The binder, a nanobody, covered a patch of Streptomyces flavin reductase made of strands with hydrophobic and basic side chains, bordered by a charged helix and a loop carrying a glutamate and two prolines. All structures and binding effects described here were computed, and none were measured.

Target: MTVHATAAEPVTASLLRTTARCLPTGVTVVTSGLGPHVHGMTVNSFTTLSLEPPLVSFGVRHDARIRGLVERTGGFVVNVLAAEQTGLARWFANRNRPLGAESFTEVRTEGEPVTGGVRIAGTVGYFVCRAVRFIELGDHMLVVGLVQECGARENVPQLLFVNGELNAAPARPAERPRVEEQ

Starting nanobody: QVQLVESGGALVQPGGSLRLSCAASGFTDKILMNRWYRQAPGKEREWVAGIFTLSGYTSYEDSVKGRFTISRDDARNTVYLQMNSLKPEDTAVYYCAALVYSRGSRGGVYEYWGQGTQVTVSS

Predicted structure:
């Protein structure tokens, strides 16, 4: 019989969350729902999955309101926040914010796709998506979107989340080549 | 060329059951998602149920949960809606839809619709 010399300490939710903050992320507001039922939620788990077909994803808790709206409309919008939009990031993370369109009263928008959600004005970029897959992963659901339309603005600093804080991204050199992404 | 055809609509008594079918033909790209909608006279079209073909995840509008079941036969490229415990308020034209991604220079996201099948629930 072999006896293990050491055992690993259990990973707590707090330890995982604290550790994850070392990894800088962008900050997005994911929106869905139509008209008076529109809803937005701050998300830092957004990522691209595939270039062909063009797939993206984000994670939500099973009980997140956005999940039911995405199910109903079949679509959502990912709004990539600019550095100056820290207030929006905090607002759409606030659990006590009003429901529905009331939460957008002071939010300027520049598009309302027929598949639900809104494009928020002033963002660095956006992805208009159709939901094509939901994957249950522990206490979260991964929502996979097929990108129907997307765009970005140059020279707008992004909002970053790192070490538990929201900060502006550094300015990019104007004439230097960018690192290719895959 | 691409076609979705619903069938199975009928007149039934309250408490009865029906199974709707939606057969897809002419599709060269994989269907990623199917959804059922319905439209009662004088009302807007409303979503009823959806299925993601890759994961098999299903979802339902609240008023039909526990009574309706969406399913898919990938080999026949056909989606079904099993409707049990039918009520007069389920009376509507039922439409199926399919979401497809196409590659190439004219690629993109396309949503196709059937012509609908009438379901009538009355005593």
């Amino acid at each position: 019989m072999t006896v293990h010399a050491t055992a690993a300490e259990p990973v707590t939710a707090s330890l995982l969350r604290t550790t994850a903050r070392c990894l800088p992320t962008g900050v997005t507001v994911v929106t869905s729902g139509l008209g008076p039922h529109v809803h937005g939620m701050t998300v830092n788990s957004f990522t691209t999955l595939s270039l062909e077909p063009p797939l993206v994803s984000f994670g939500v808790r099973h009980d997140a309101r956005i999940r039911g709206l995405v199910e109903r409309t079949g679509g959502f919008v990912v709004n990539v926040l600019a550095a100056e939009q820290t207030g929006l990031a905090r607002w759409f993370a606030n659990r006590n914010r009003p429901l529905g369109a009331e939460s957008f009263t002071e939010v300027r928008t520049e598009g309302e796709p027929v598949t639900g959600g809104v494009r928020i004005a002033g963002t660095v970029g956006y992805f208009v998506c159709r939901a094509v897959r939901f994957i249950e992963l522990g206490d979260h659901m991964l929502v996979v979107g097929l990108v129907q339309e997307c765009g970005a603005r140059e020279n707008v600093p992004q909002l970053l989340f790192v070490n538990g804080e929201l900060n502006a991204a550094p300015a990019r050199p104007a004439e230097r080549p960018r690192v290719e992404e895959q | 060329q691409v076609q979705l055809v619903e069938s199975g609509g009928a007149l039934v008594q309250p408490g009865g059951s029906l199974r709707l079918s939606c057969a897809a033909s002419g599709f060269t790209d994989k269907i990623l998602m199917n959804r059922w909608y319905r439209q009662a006279p004088g009302k807007e079209r409303e979503w009823v149920a959806g299925i993601f073909t890759l994961s098999g995840y299903t979802s339902y509008e609240d008023s039909v949960k526990g009574r309706f079941t969406i399913s898919r036969d990938d080999a026949r490229n056909t989606v079904y809606l099993q409707m049990n415990s039918l009520k007069p308020e389920d009376t509507a034209v039922y439409y199926c839809a399919a979401l497809v991604y196409s590659r190439g220079s004219r690629g993109g996201v396309y949503e196709y619709w059937g012509q609908g099948t009438q379901v009538t629930v009355s005593s």

Numbering ran sequentially along each chain, not by an antibody scheme. Each step altered the parent, the best design so far, which was replaced only when a substitution was carried forward.

## Step 1: Tyr101

Tyrosine 101 to phenylalanine altered a CDR3 residue that hydrogen-bonded to target Glu52 and packed against Glu52, Pro53, Pro54 and Leu146. The predicted verdict was strongly destabilizing for binding. No reliable pose emerged. Only the hydroxyl had been removed, suggesting that its hydrogen bond mattered.

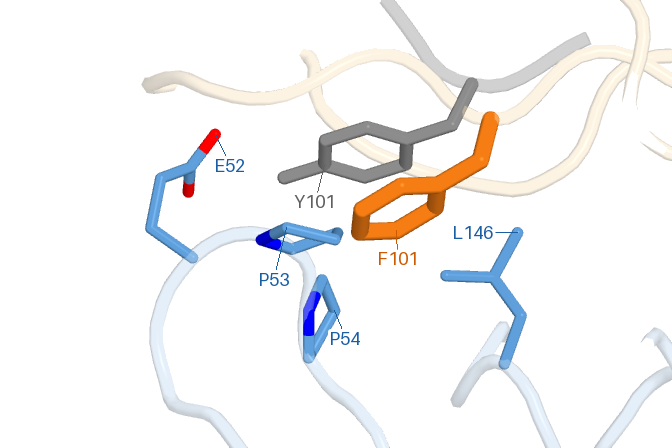
Tyrosine 101 (gray) to phenylalanine (orange), overlaid on the parent's pose, with target Glu52, Pro53, Pro54 and Leu146 (blue). Each close-up shows one of several predicted models, with close polar atoms joined by dashes; the text goes by what most predictions agree on, which may be fewer bonds.

## Step 2: Arg103

Arginine 103 to glycine removed a CDR3 side chain that lay against target Glu52 in a salt bridge. Relative to the parent, predicted binding deteriorated. The variant's placement was uncertain; lost charge pairing or a looser loop may have contributed.

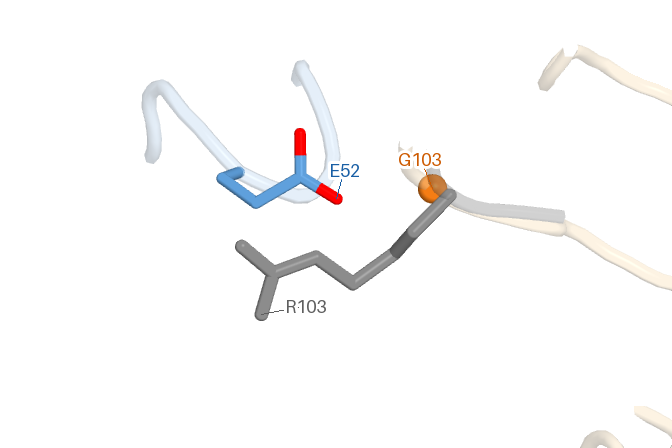
Arginine 103 to glycine, with target Glu52.

## Step 3: Tyr101

Tyrosine 101 to isoleucine replaced the ring contacting the target's Glu52 loop and Leu146. Introduced into the parent, it produced a large loss in modelled binding. No dependable pose was found. As with phenylalanine, hydrophobicity alone appeared insufficient.

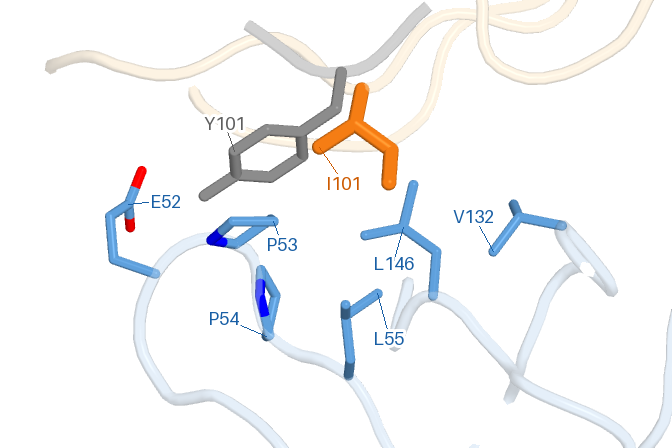
Tyrosine 101 to isoleucine, overlaid on the parent's pose, with target Glu52, Pro53, Pro54 and Leu146.

## Step 4: Glu111

Glutamate 111 to aspartate shortened a CDR3 side chain salt-bridged to target Arg130. Predicted affinity improved, and the substitution was carried forward. Aspartate kept the same bridge, so the contacts did not explain the gain. A shorter side chain may have lost less freedom on pairing.

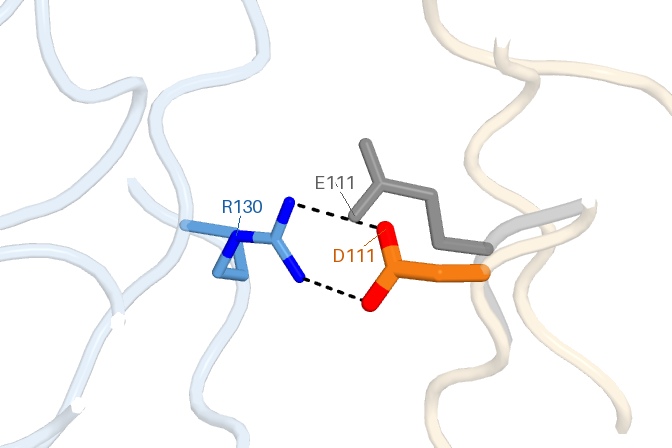
Glutamate 111 to aspartate, with target Arg130.

## Step 5: Tyr57

Tyrosine 57 to tryptophan enlarged a CDR2 residue that hydrogen-bonded to target Glu71 and rested on Phe134. The change was computed to be strongly destabilizing for binding. The complex was poorly defined, perhaps because tryptophan lacked the hydroxyl and needed more room.

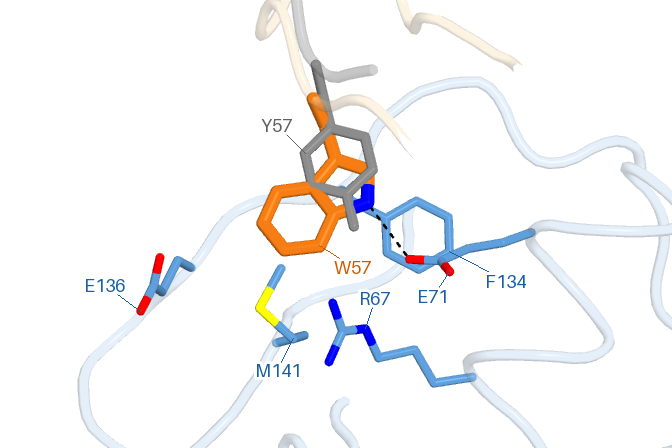
Tyrosine 57 to tryptophan, with target Arg67, Glu71, Phe134 and Met141.

## Step 6: Phe52

Phenylalanine 52 to tryptophan expanded the CDR2 ring lying across target Ala131, Val132, Arg133 and Phe134. Against the parent, modelled binding deteriorated sharply. New contacts could not be assigned, but the larger ring may have fitted this strand poorly.

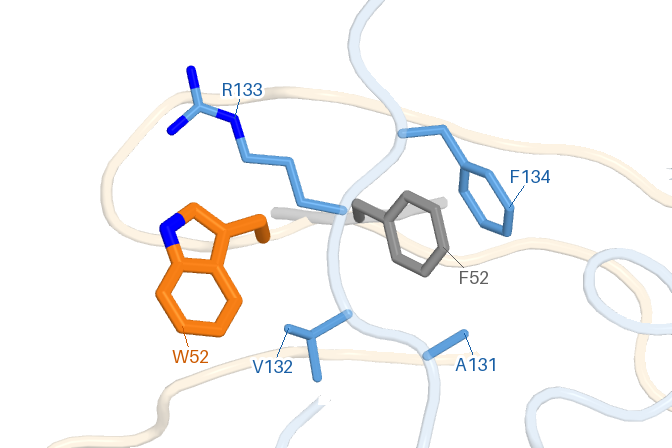
Phenylalanine 52 to tryptophan, with target Ala131 through Phe134.

## Step 7: Leu32

Leucine 32 to isoleucine reshaped a CDR1 residue packed against target Val132. It produced a large loss in predicted binding. No trustworthy pose resulted. With size and hydrophobicity preserved, branching nearer the backbone was a plausible cause.

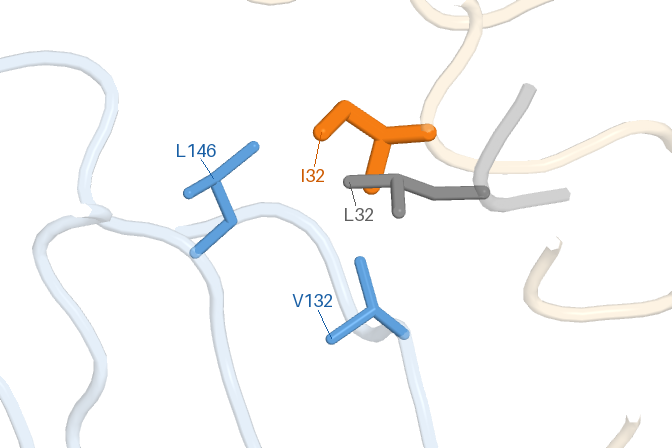
Leucine 32 to isoleucine, with target Val132 and Leu146.

## Step 8: Arg103

Arginine 103 to asparagine exchanged the salt-bridge partner of target Glu52 for a neutral amide. Expected affinity was reduced. Asparagine hydrogen-bonded to Glu52, and binder Tyr57 gained contact with target Met141, but these apparently could not replace arginine's charge and reach.

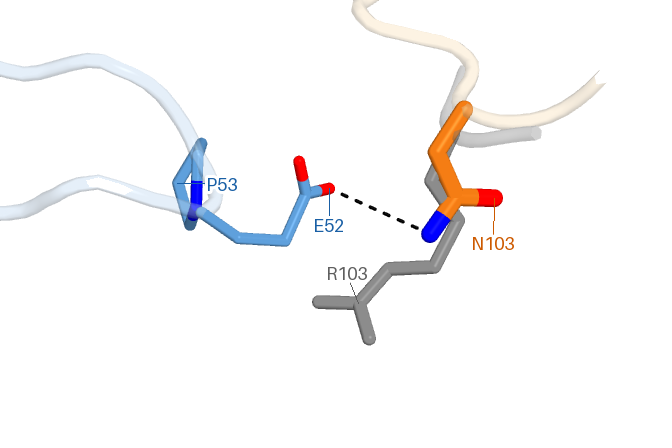
Arginine 103 to asparagine, with target Glu52 and Pro53.

## Step 9: Arg35

Arginine 35 to serine shortened a CDR1 residue that hydrogen-bonded to the backbone of target Glu71 and Arg72. The modelled verdict was strongly destabilizing for binding. The pose was unresolved; serine was probably too short to reach that backbone.

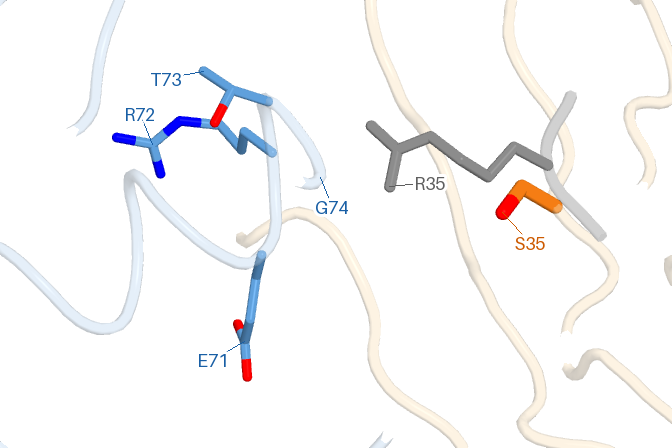
Arginine 35 to serine, with target Glu71 through Gly74.

## Step 10: Phe52

Phenylalanine 52 to leucine put an aliphatic group in place of the ring covering target Ala131 through Phe134. Relative to the parent, computed binding fell steeply. No convincing pose emerged. The strand seemed to need a flat face as well as hydrophobicity.

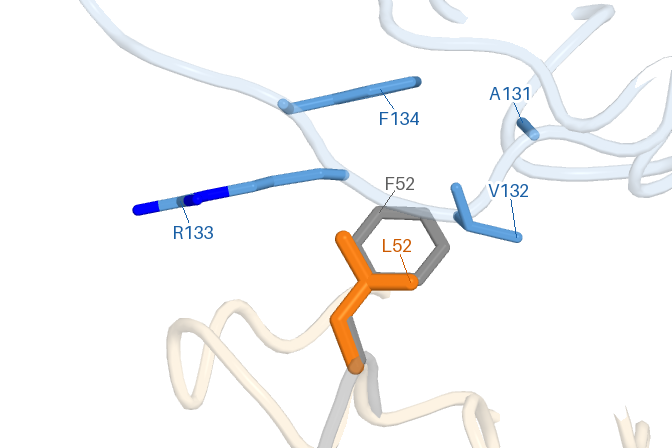
Phenylalanine 52 to leucine, overlaid on the parent's pose, with target Ala131 through Phe134.

## Step 11: Arg35

Arginine 35 to lysine swapped the group bonded to the backbone of target Glu71 and Arg72 for an amine. In the parent, it produced a large predicted loss of binding. Its contacts were uncertain. Since the charge remained, arginine's planar array of hydrogen-bond donors probably mattered.

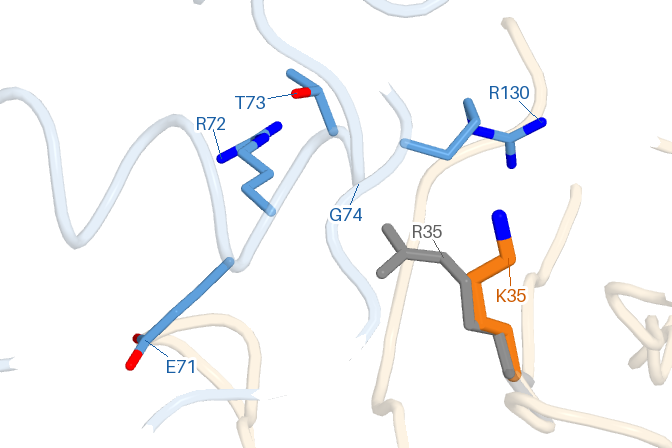
Arginine 35 to lysine, with target Glu71 through Gly74 and Arg130.

## Step 12: Phe52

Phenylalanine 52 to asparagine made the residue spanning target Ala131 through Phe134 smaller and polar. Predicted affinity was greatly reduced. The variant could not be placed reliably, and an amide likely offered too little packing surface.

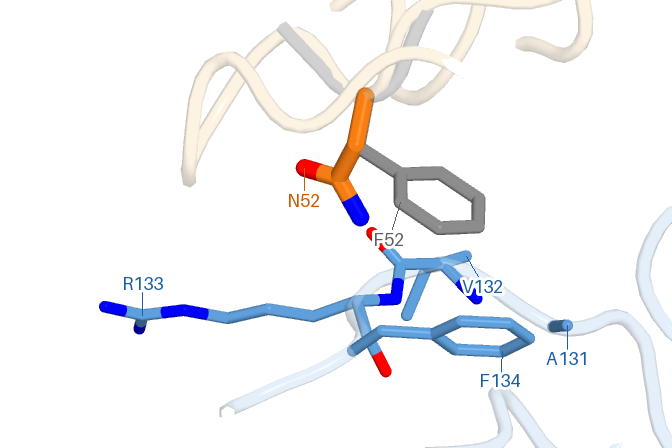
Phenylalanine 52 to asparagine, overlaid on the parent's pose, with target Ala131 through Phe134.

## Step 13: Arg103

Arginine 103 to proline put a rigid, uncharged residue where arginine had paired with target Glu52. The computed verdict was destabilizing for binding. Proline only grazed Glu52, although binder Tyr57 picked up target Met141. As with glycine and asparagine, losing the long cationic side chain was the likely cost.

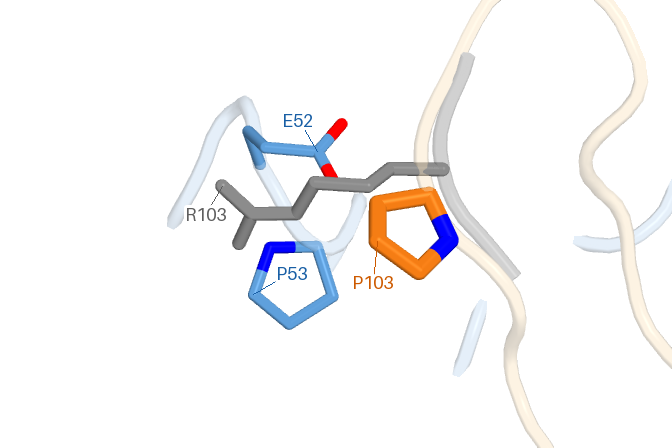
Arginine 103 to proline, with target Glu52 and Pro53.

## Step 14: Arg35

Arginine 35 to tyrosine placed a phenol where arginine had bonded to the backbone of target Glu71 and Arg72. Compared with the parent, predicted binding deteriorated severely. No clear pose was obtained; one hydroxyl on a rigid ring presumably could not reproduce arginine's bonding.

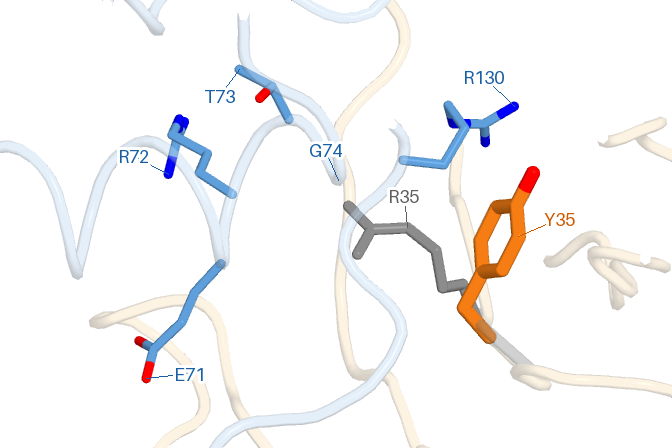
Arginine 35 to tyrosine, overlaid on the parent's pose, with target Glu71 through Gly74 and Arg130.

## Step 15: Leu54

Leucine 54 to alanine trimmed a CDR2 residue with no consistent target contact in the parent. It produced a gain in modelled binding and was carried forward. Alanine merely brushed target Arg133, which did not explain the gain. Shedding unused hydrophobic bulk may have helped.

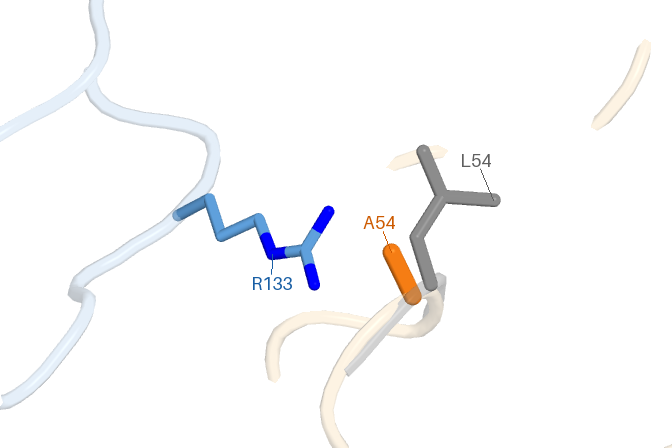
Leucine 54 to alanine, with target Arg133.

## Step 16: Tyr57

Tyrosine 57 to arginine replaced a residue that, in this parent, hydrogen-bonded to target Arg67 and Glu71 and leaned on Phe134. Computed affinity was greatly reduced. The binding geometry was uncertain. Like tryptophan, arginine probably could not match the phenol's fit, and Arg67 may have repelled it.

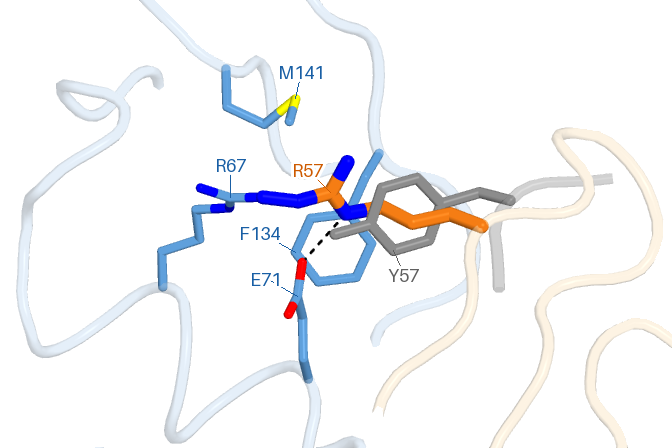
Tyrosine 57 to arginine, with target Arg67, Glu71, Phe134 and Met141.

## Step 17: Met33

Methionine 33 to valine changed a CDR1 residue in marginal contact with target Arg130 and Ala131. The predicted verdict was stabilizing for binding, and the substitution was kept. Valine packed against target Val132, suggesting that a compact hydrophobic group sat better on this strand than flexible methionine.

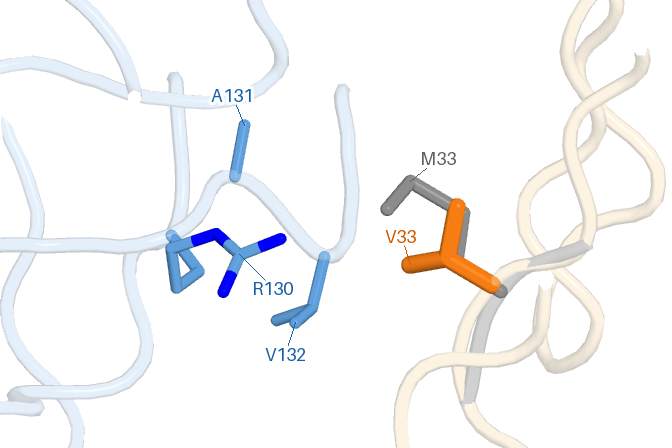
Methionine 33 to valine, with target Arg130, Ala131 and Val132.

## The resulting design

The best design combined glutamate 111 to aspartate, leucine 54 to alanine and methionine 33 to valine. It was predicted to bind far better than the start, with a confidently modelled interface.

Final nanobody: QVQLVESGGALVQPGGSLRLSCAASGFTDKILVNRWYRQAPGKEREWVAGIFTASGYTSYEDSVKGRFTISRDDARNTVYLQMNSLKPEDTAVYYCAALVYSRGSRGGVYDYWGQGTQVTVSS

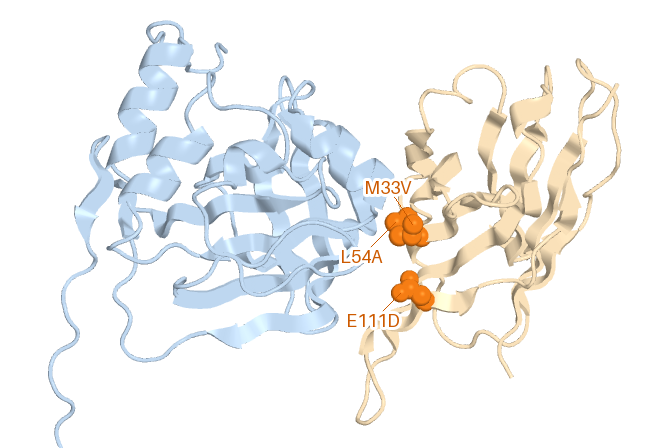
The final complex, with the target pale blue, the binder pale orange and side chains differing from the start as orange spheres.

## What the predictions favored

On the target's strands, the predictions favored closely fitted hydrophobic groups: binder Phe52 across target Ala131 through Phe134, and binder Leu32 and Val33 against target Val132. Around these they favored specific polar partners, with binder Arg35 bonding to the helix backbone, binder Tyr57 to target Arg67 and Glu71, and binder Tyr101 to target Glu52.

Aspartate was preferred to glutamate at binder position 111, opposite target Arg130, and alanine to leucine at the peripheral position 54. Arginine was the best residue tried at 103, although in the final model it touched target Glu52 without a salt bridge. Binder Trp47, Ser59, Glu61, Leu99 and Val109 also made contacts but were not varied.

The predictions argued most strongly against resizing the binder's Phe52 ring, moving the branch of Leu32, giving up the phenol at 57 or 101, or relying on charge alone at 35. At these positions, even conservative substitutions carried a large predicted cost.